# Exploring a nanobody interface with a Pcc1-like subunit

The target was the KEOPS complex Pcc1-like subunit from Candidatus Thermoplasmatota.

Target sequence: MTVTATLRLEYASPDEAERIARTLAPDNQGYIQVTVSGNVILATATASTAGSLRHTLDDFLACLSLAERTGEVLK

Starting nanobody, numbered sequentially along the chain: QVKLQESGGGLVQPGGSLRLSCASSVPISSIDAMGWYRQAPGKQRELVAGISSRGRTIYADSVKGRFTISRDDAKNTVFLQMNSLTTEDTAVYYCNAPRRRGSTFEPYWGQGTQVTVSS

The predicted pose of the binder on its target:
């Protein structure tokens, strides 16, 4: 059984999308593929079960949230 | 309430090494991801390295190959090993843990530890 999910991530600019994608190092996961087009990142996760898919997505989103936090001064 | 305490900063010569620690008041296994950020005077805070609860690591381009983030769940601590330091690594280093609280994430920051690289 193969389950897939696609996340479409839209940012304010192509520069922001490219910076975030570089931080995520998209070529080395084997379970998630990341492509960048303009200001959009498309991430496709594939797993054999829904539980494994959830773990892959949770892991990706946790790291994504860290990458998105750059540039802000703590207030 | 999550409390984070950074330690291990200091003064070091270029080419040297430091190891930063971030101790958490709650089990780090319950935190989706933790990160090290830094802010130099007059600059914006930037991500240095991050690690997820499942061990995935990410790094800023400027530190790849020189810095290593790791975790020890038994000690509730995340580490940043910094090698081959340069003066451009001088900054206050902050630990961050975004933890889910209901439908929102609450950013928890430490107070920071100063790293100074100078000859």
């Amino acid at each position: 059984m193969t389950v897939t999910a696609t996340l479409r991530l839209e940012y304010a600019s192509p520069d922001e999308a490219e910076r975030i994608a570089r931080t995520l190092a998209p070529d080395n996961q084997g379970y998630i593929q990341v492509t960048v087009s303009g200001n959009v990142i498309l991430a496709t996760a594939t797993a054999s079960t829904a539980g494994s898919l959830r773990h892959t997505l949770d892991d990706f989103l946790a790291c994504l949230s860290l990458a998105e936090r750059t540039g802000e001064v703590l207030k | 309430q999550v409390k984070l305490q950074e330690s291990g900063g200091g003064l070091v010569q270029p080419g040297g090494s430091l190891r930063l620690s971030c101790a958490s008041s709650v089990p780090i296994s319950s935190i989706d991801a933790m990160g090290w950020y830094r802010q130099a005077p007059g600059k914006q805070r930037e991500l240095v390295a991050g690690i997820s609860s499942r061990g995935r690591t990410i790094y800023a381009d400027s530190v790849k190959g020189r810095f290593t983030i790791s975790r020890d769940d038994a000690k509730n601590t995340v580490f940043l090993q910094m090698n081959s330091l340069t003066t451009e690594d001088t900054a206050v280093y902050y630990c961050n843990a975004p933890r889910r609280r209901g439908s929102t994430f609450e950013p928890y920051w430490g107070q920071g530890t100063q790293v100074t690289v100078s000859s």

All structures here were predicted, and every verdict on binding was computed from them rather than measured.

## CDR1, CDR2 and the patch around target Leu66

The first design made the swap Ile58Phe in the binder's CDR2, where isoleucine rested against target Thr23, Leu24, Cys63 and Leu66. The bottom line was no real change in predicted binding, so the starting nanobody remained the current lead. Phenylalanine touched the same residues, suggesting that this mostly nonpolar patch had room for a ring but gained little from it.

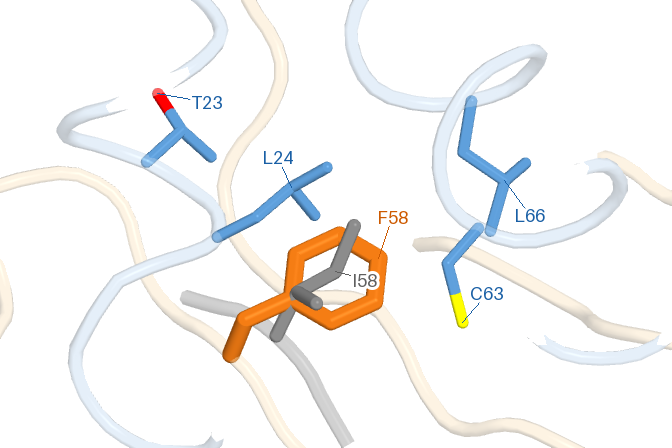
Ile58Phe beside target Thr23, Leu24, Cys63 and Leu66, with the old side chain gray, the new one orange and target residues blue. In every panel, a dashed line is a polar contact in that particular model; the description keeps to bonds found in a majority of the models.

Ala33Ser added a hydroxyl to a CDR1 residue lying against target Ala62 and Leu66. Its effect on modelled binding was neutral, and it was not kept. Serine retained those contacts and hydrogen-bonded to the backbone of target Ala62, perhaps just repaying the cost of taking a hydroxyl out of water.

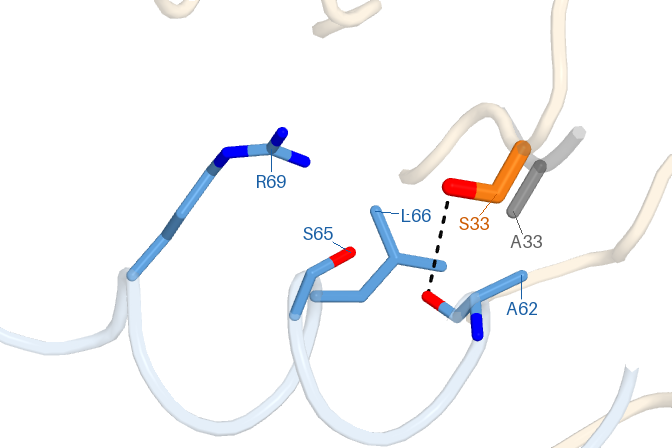
Ala33Ser with target Ala62, Ser65, Leu66 and Arg69.

Gly50Ile and Arg56Pro came together in CDR2. The glycine grazed target Leu66, while the arginine hydrogen-bonded to the backbone of target Leu24 and lay against Asp59 and Cys63. The pair was expected to weaken binding greatly. The binder could not be placed reliably, leaving no contacts to interpret, though added bulk or proline's rigid backbone could have distorted the loop.

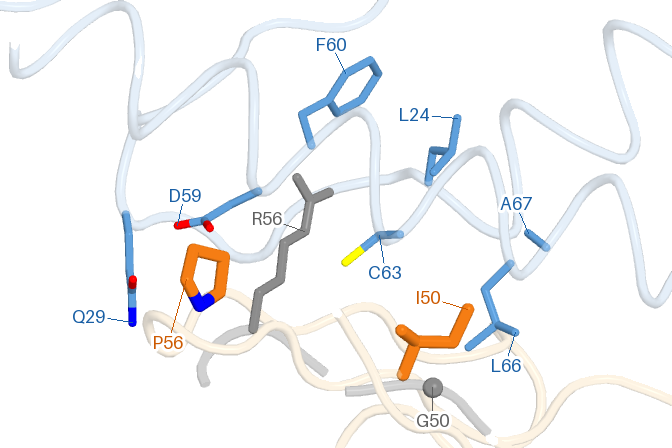
Gly50Ile and Arg56Pro with target residues including Leu24, Asp59, Cys63 and Leu66.

Ser53Lys changed a CDR2 residue that had no consistent contact with the target. With lysine present, the binder's hold was predicted to tighten, and this design became the current lead. Lysine found no lasting partner either, so its own contacts do not explain the gain. Nearby, binder Ser52 settled against target Asp59 and binder Arg56 against target Phe60, hinting at an indirect effect on the loop.

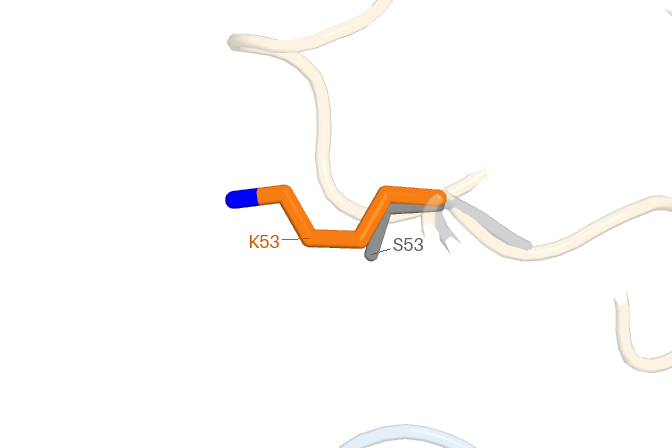
Ser53Lys, with no target residue near enough to be drawn.

Next came Gly35Gln in CDR1 and Ile51Thr in CDR2, replacing residues that each brushed target Leu66. The verdict was much poorer predicted binding. No dependable bound arrangement emerged. Glutamine may have crowded a tight space, or threonine may have weakened the nonpolar support beneath CDR2.

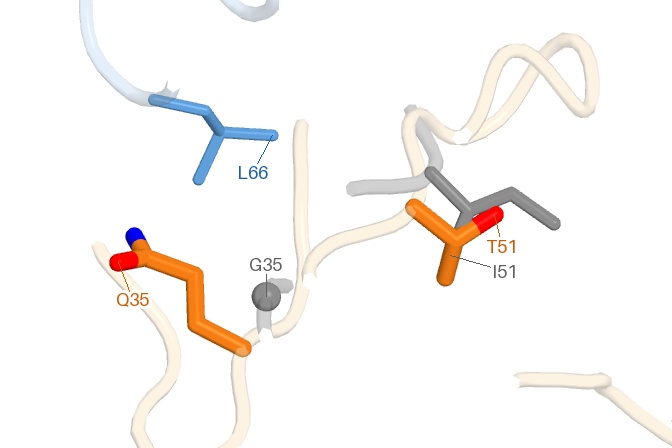
Gly35Gln and Ile51Thr near target Leu66.

## CDR2 and CDR3 along the target helix

Ser52Pro was paired with Tyr108His. Binder Ser52 hydrogen-bonded to target Asp59, whereas Tyr108 in CDR3 had no regular partner. The computed effect on binding was detrimental. Proline touched target Asp59 and Cys63 without the hydrogen bond, histidine stayed unengaged, and framework contacts with target Gly71 disappeared. Losing the serine hydroxyl is a plausible cause, although the swaps were not separated.

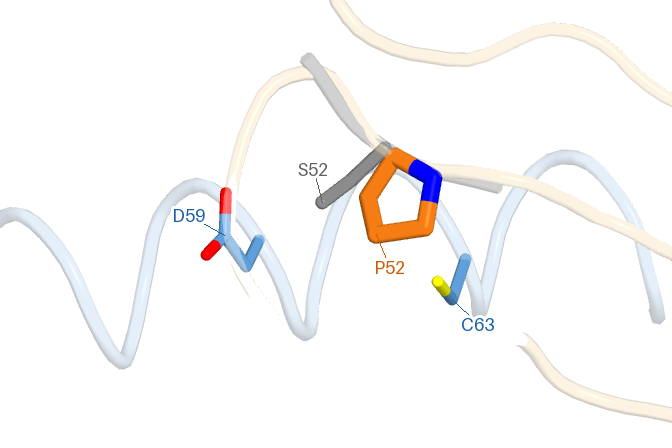
Ser52Pro beside target Asp59 and Cys63.

Another design combined Ile58Ser with Pro98Asp. In the current lead, the isoleucine touched target Thr23, Leu24 and Cys63, and the CDR3 proline met target Leu66. These swaps were expected to improve binding, and both were carried forward. Serine kept only the Thr23 contact, while aspartate formed a salt bridge with target Arg69, which also gained a hydrogen bond from binder Tyr37. The charge pairing may have helped, and a large nonpolar side chain at binder position 58 appeared dispensable.

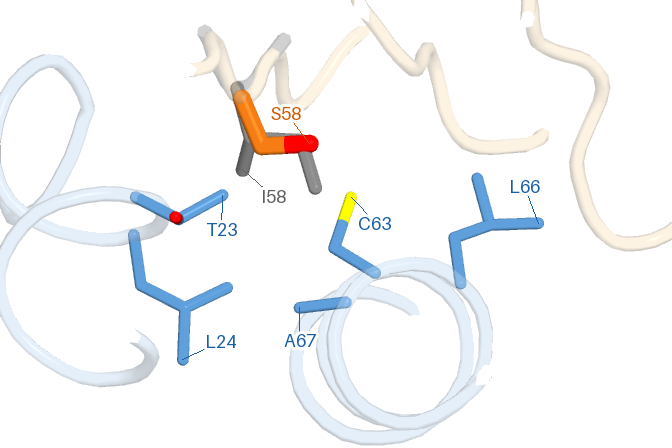
Ile58Ser with target Thr23, Leu24, Cys63, Leu66 and Ala67.

Ser52Thr and Arg56Gln followed. The serine bonded to target Asp59, while the arginine now hydrogen-bonded to target Leu24, Asp27 and Asn28 and stretched across Asp59, Phe60 and Cys63. With both swaps in place, the modelled hold loosened sharply. Threonine preserved the Asp59 bond, but glutamine touched only Cys63. A shorter, neutral side chain probably could not span the arginine's site, though that need not account for the whole loss.

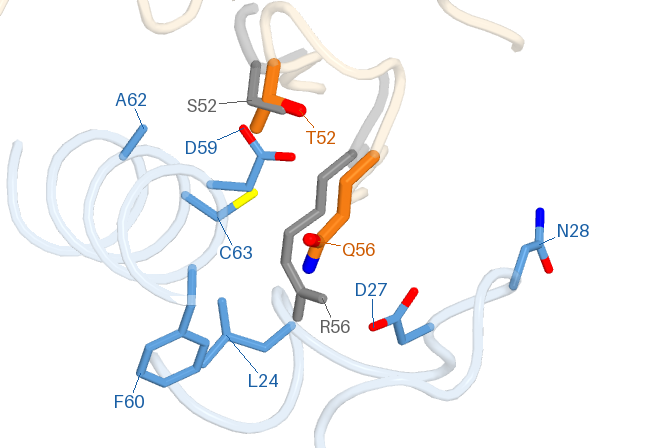
Ser52Thr and Arg56Gln with target residues including Leu24, Asp27, Asn28, Asp59 and Cys63.

In CDR3, Asp98Ala was combined with Phe105Tyr. The aspartate held the salt bridge to target Arg69, and the phenylalanine lay across target Leu61, Ala62 and Ser65. The bottom line was improved predicted binding, making this the current lead.

Alanine gave up the salt bridge and only skimmed target Ser65 and Leu66. Tyrosine kept the ring contacts, hydrogen-bonded to the backbone of target Ala62 and used its own backbone to bond with Arg69. In CDR2, binder Arg54 and Gly55 gained backbone hydrogen bonds to target Gln29 and Asn28, respectively, and binder Arg56 formed a salt bridge with target Asp27. The new hydroxyl may have helped seat the binder, but neither swap can take sole credit.

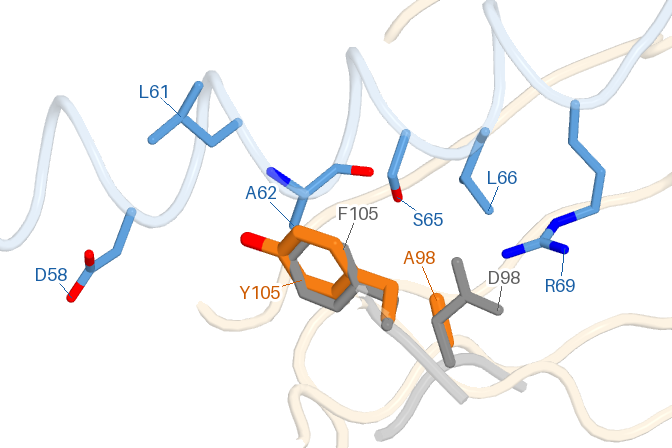
Asp98Ala and Phe105Tyr with target Asp58, Leu61, Ala62, Ser65, Leu66 and Arg69.

Ser52Lys and Arg56His replaced the binder's hydrogen-bond partner for target Asp59 and its salt-bridge partner for target Asp27. The effect on predicted binding was severely detrimental. The complex could not be modelled with confidence. Lysine might seem suited to an acidic neighbor, but it may have been too long here, while histidine lacks arginine's reach and dependable charge.

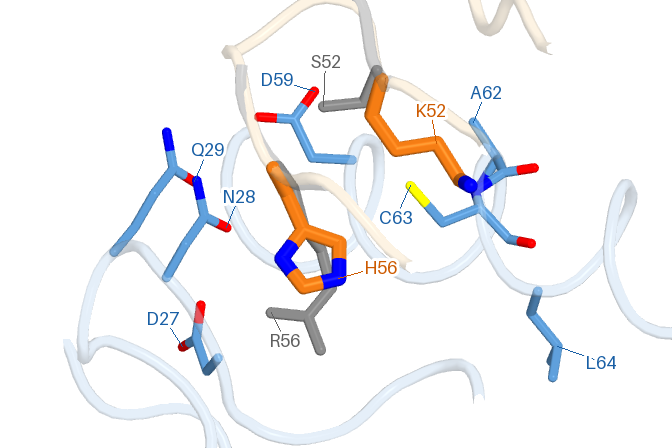
Ser52Lys and Arg56His laid onto the earlier design's pose, near target Asp27, Asn28, Asp59 and Cys63.

## CDR3 and target Arg69

Pro107Asp put an acid where the binder's proline leaned against target Arg69. The swap was expected to weaken binding substantially. Aspartate did form a salt bridge with Arg69, but the backbone bonds from binder Arg54 and Gly55 to target Gln29 and Asn28 vanished. Proline's stiffness may have mattered more to the overall fit than an added charge pair.

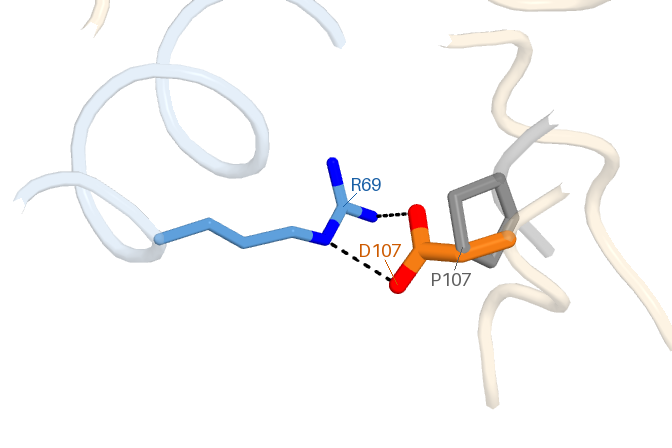
Pro107Asp beside target Arg69.

Tyr105Asp replaced the binder ring that covered target Leu61, Ala62 and Ser65. With aspartate there, the hold was predicted to loosen greatly. Again a salt bridge formed with target Arg69, but the ring's contacts were gone, along with CDR2 backbone bonds to target Asn28, Gln29 and Asp59. A small charged group was probably a poor substitute for a broad aromatic surface against this helix.

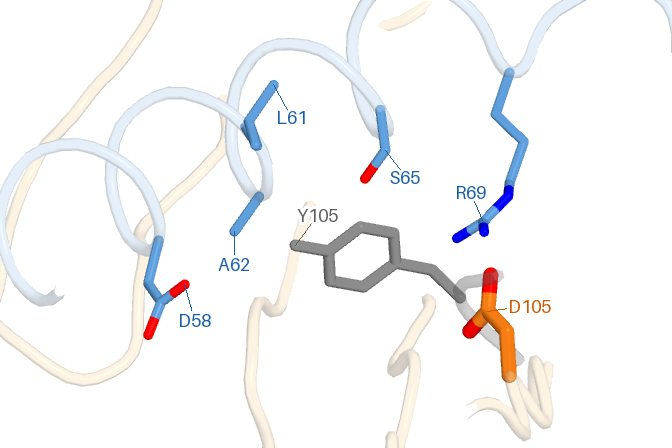
Tyr105Asp with target Asp58, Leu61, Ala62, Ser65 and Arg69.

## The target's Asn28 loop and the neighboring helix

Gly55Ala and Thr57Ser altered CDR2 residues that both made backbone hydrogen bonds to target Asn28, with threonine also resting against it. The verdict was poorer computed binding. Neither replacement stayed in contact with the target. Glycine may have allowed a turn that alanine resists, or threonine's methyl group may have steadied the fit.

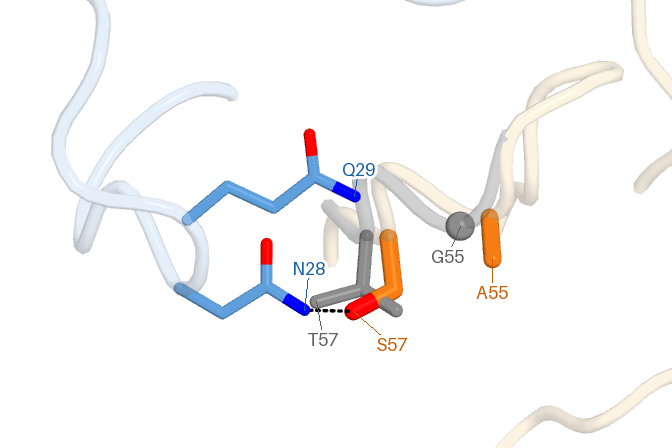
Gly55Ala and Thr57Ser near target Asn28 and Gln29.

Lys53Thr came with Pro107Gln. The lysine only grazed target Asp59, while the proline met target Arg69. Their modelled effect on binding was strongly unfavorable. Threonine had no lasting contact, glutamine merely brushed target Ser65, and CDR2 lost backbone bonds to the target. This fitted a structural role for binder Pro107, though removing the lysine could also have contributed.

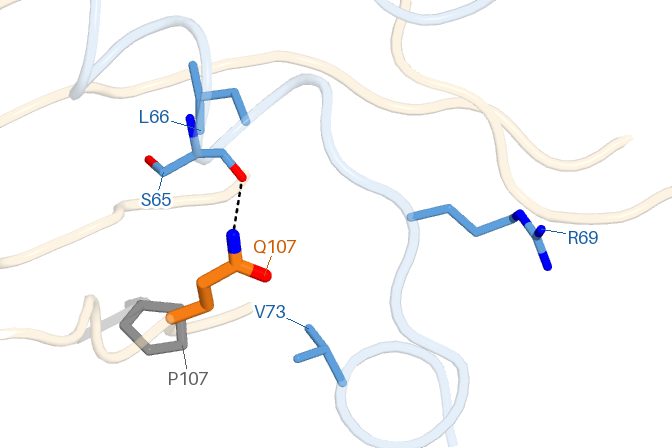
Pro107Gln with target Ser65, Leu66, Arg69 and Val73.

Arg56Tyr and Pro107Leu replaced the arginine paired with target Asp27 and the proline beside target Arg69. Together they were expected to weaken binding markedly. Tyrosine kept the contacts with target Leu24, Asp59, Phe60 and Cys63, and leucine still touched Arg69. However, the Asp27 salt bridge and the backbone bonds from binder Arg54 and Gly55 were lost, suggesting that similar packing could not make up for altered charge or loop shape.

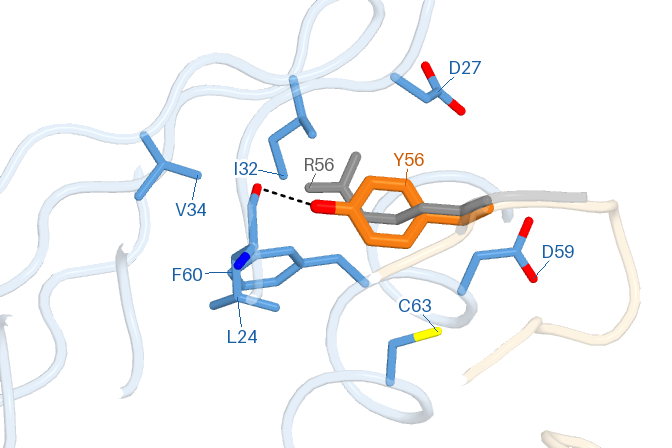
Arg56Tyr with target residues including Leu24, Asp27, Asp59, Phe60 and Cys63.

Gly55His was paired with Tyr105Phe. The glycine's backbone bonded to target Asn28, and the tyrosine's side chain to the backbone of target Ala62. Given both swaps, the predicted hold loosened. Phenylalanine kept the ring contacts but lost the Ala62 bond, histidine found no stable partner, and binder Thr57 lost its bond to target Asn28. Either the missing hydroxyl or a disturbed CDR2 turn could have been responsible.

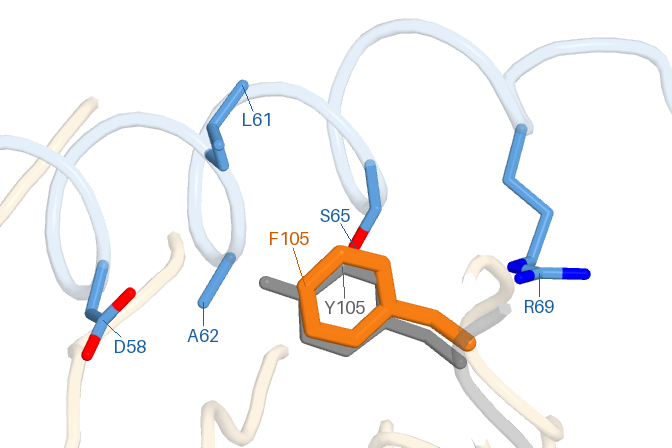
Tyr105Phe with target Asp58, Leu61, Ala62, Ser65 and Arg69.

## CDR1 and CDR2 facing target Asp59, Ala62 and Leu66

Ser52Thr then appeared alone, adding a methyl group to the binder residue bonded to target Asp59. The bottom line was far poorer predicted binding. Threonine kept that bond, yet binder Arg54 and Gly55 lost their backbone bonds to the target, so the branched side chain probably nudged the loop out of position. The earlier loss with Ser52Thr and Arg56Gln therefore cannot simply be blamed on glutamine.

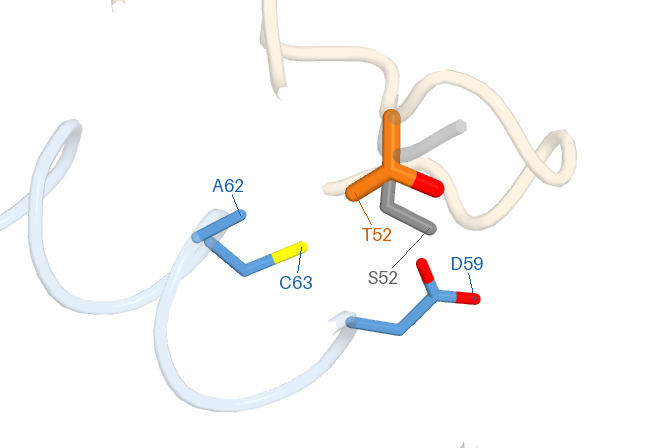
Ser52Thr with target Asp59, Ala62 and Cys63.

Gly35Ser added a small side chain where CDR1 lightly touched target Leu66. Its computed effect on binding was highly detrimental. Serine made fuller contact with Leu66, but CDR2 rearranged its bonds to the target loop, gaining some while losing those from binder Arg54 and Gly55 and the salt bridge to target Asp27. Even this little extra bulk may have shifted how the binder sat.

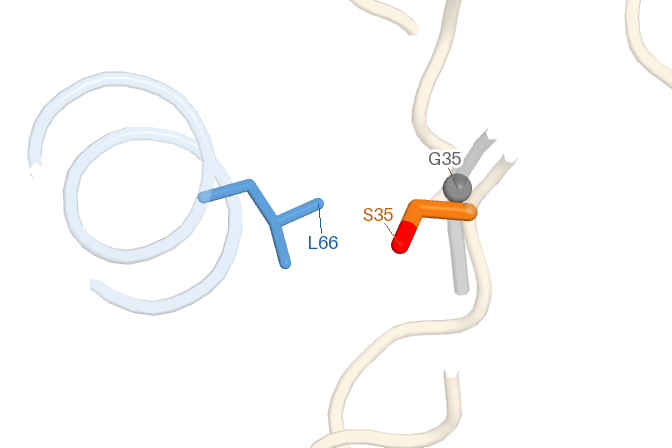
Gly35Ser beside target Leu66.

Asp32Pro and Gly55Arg changed a CDR1 residue that skimmed target Ala62 and the CDR2 glycine bonded to target Asn28. The combination was expected to weaken binding greatly. Proline still skimmed Ala62, while arginine lost the Asn28 bond and only grazed target Asp27. Binder Tyr105 also lost its hydrogen bond to target Ala62. Both swaps restrict backbone freedom, so either might have strained the fit.

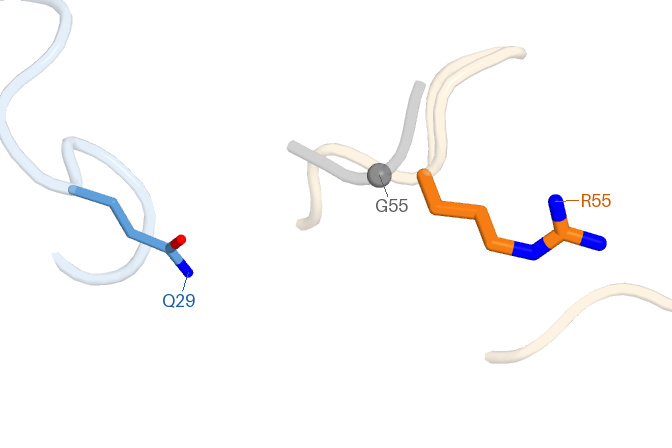
Gly55Arg near target Gln29.

## What this target wants from a binder

The best design overall was the lead established by Asp98Ala and Phe105Tyr. Relative to the start, it carried Ser53Lys, Ile58Ser, Pro98Ala and Phe105Tyr. Its predicted binding was far better, and its interface was modelled with confidence.

Final sequence: QVKLQESGGGLVQPGGSLRLSCASSVPISSIDAMGWYRQAPGKQRELVAGISKRGRTSYADSVKGRFTISRDDAKNTVFLQMNSLTTEDTAVYYCNAARRRGSTYEPYWGQGTQVTVSS

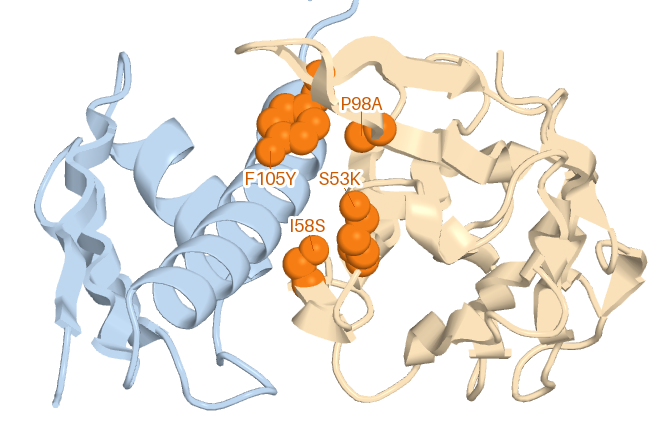
The whole final complex, with the target pale blue, the binder pale orange and side chains that differ from the start as orange spheres.

Along the target helix, the predictions favor an aromatic ring at binder position 105, with tyrosine able to cover target Leu61, Ala62 and Ser65 while bonding to the backbone. Binder Ala33, Tyr37 and Leu47 surrounded target Leu66, and binder Tyr37, Pro107 and Trp109 met target Arg69. Every design that replaced Pro107 or Gly35 fared much worse, pointing to rigidity at the former and minimal bulk at the latter.

In CDR2, the predictions favor a small, unbranched serine at 52 and arginines at 54 and 56, facing target Asp59 and Asp27. Binder Gly55 and Thr57 supplied backbone bonds to target Asn28. The case for positions 54 to 57 is less direct, since Arg54 was never changed and the others changed only in paired swaps. Lysine at 53 helped without a steady contact of its own, and position 58 accepted varied side chains.

The predictions argue against adding bulk at binder positions 35 and 52, or trading Tyr105 or Pro107 for an acid to pair with target Arg69. Such swaps kept or gained a local contact, but CDR2 lost backbone bonds to the target's Asn28 loop and predicted binding fell sharply.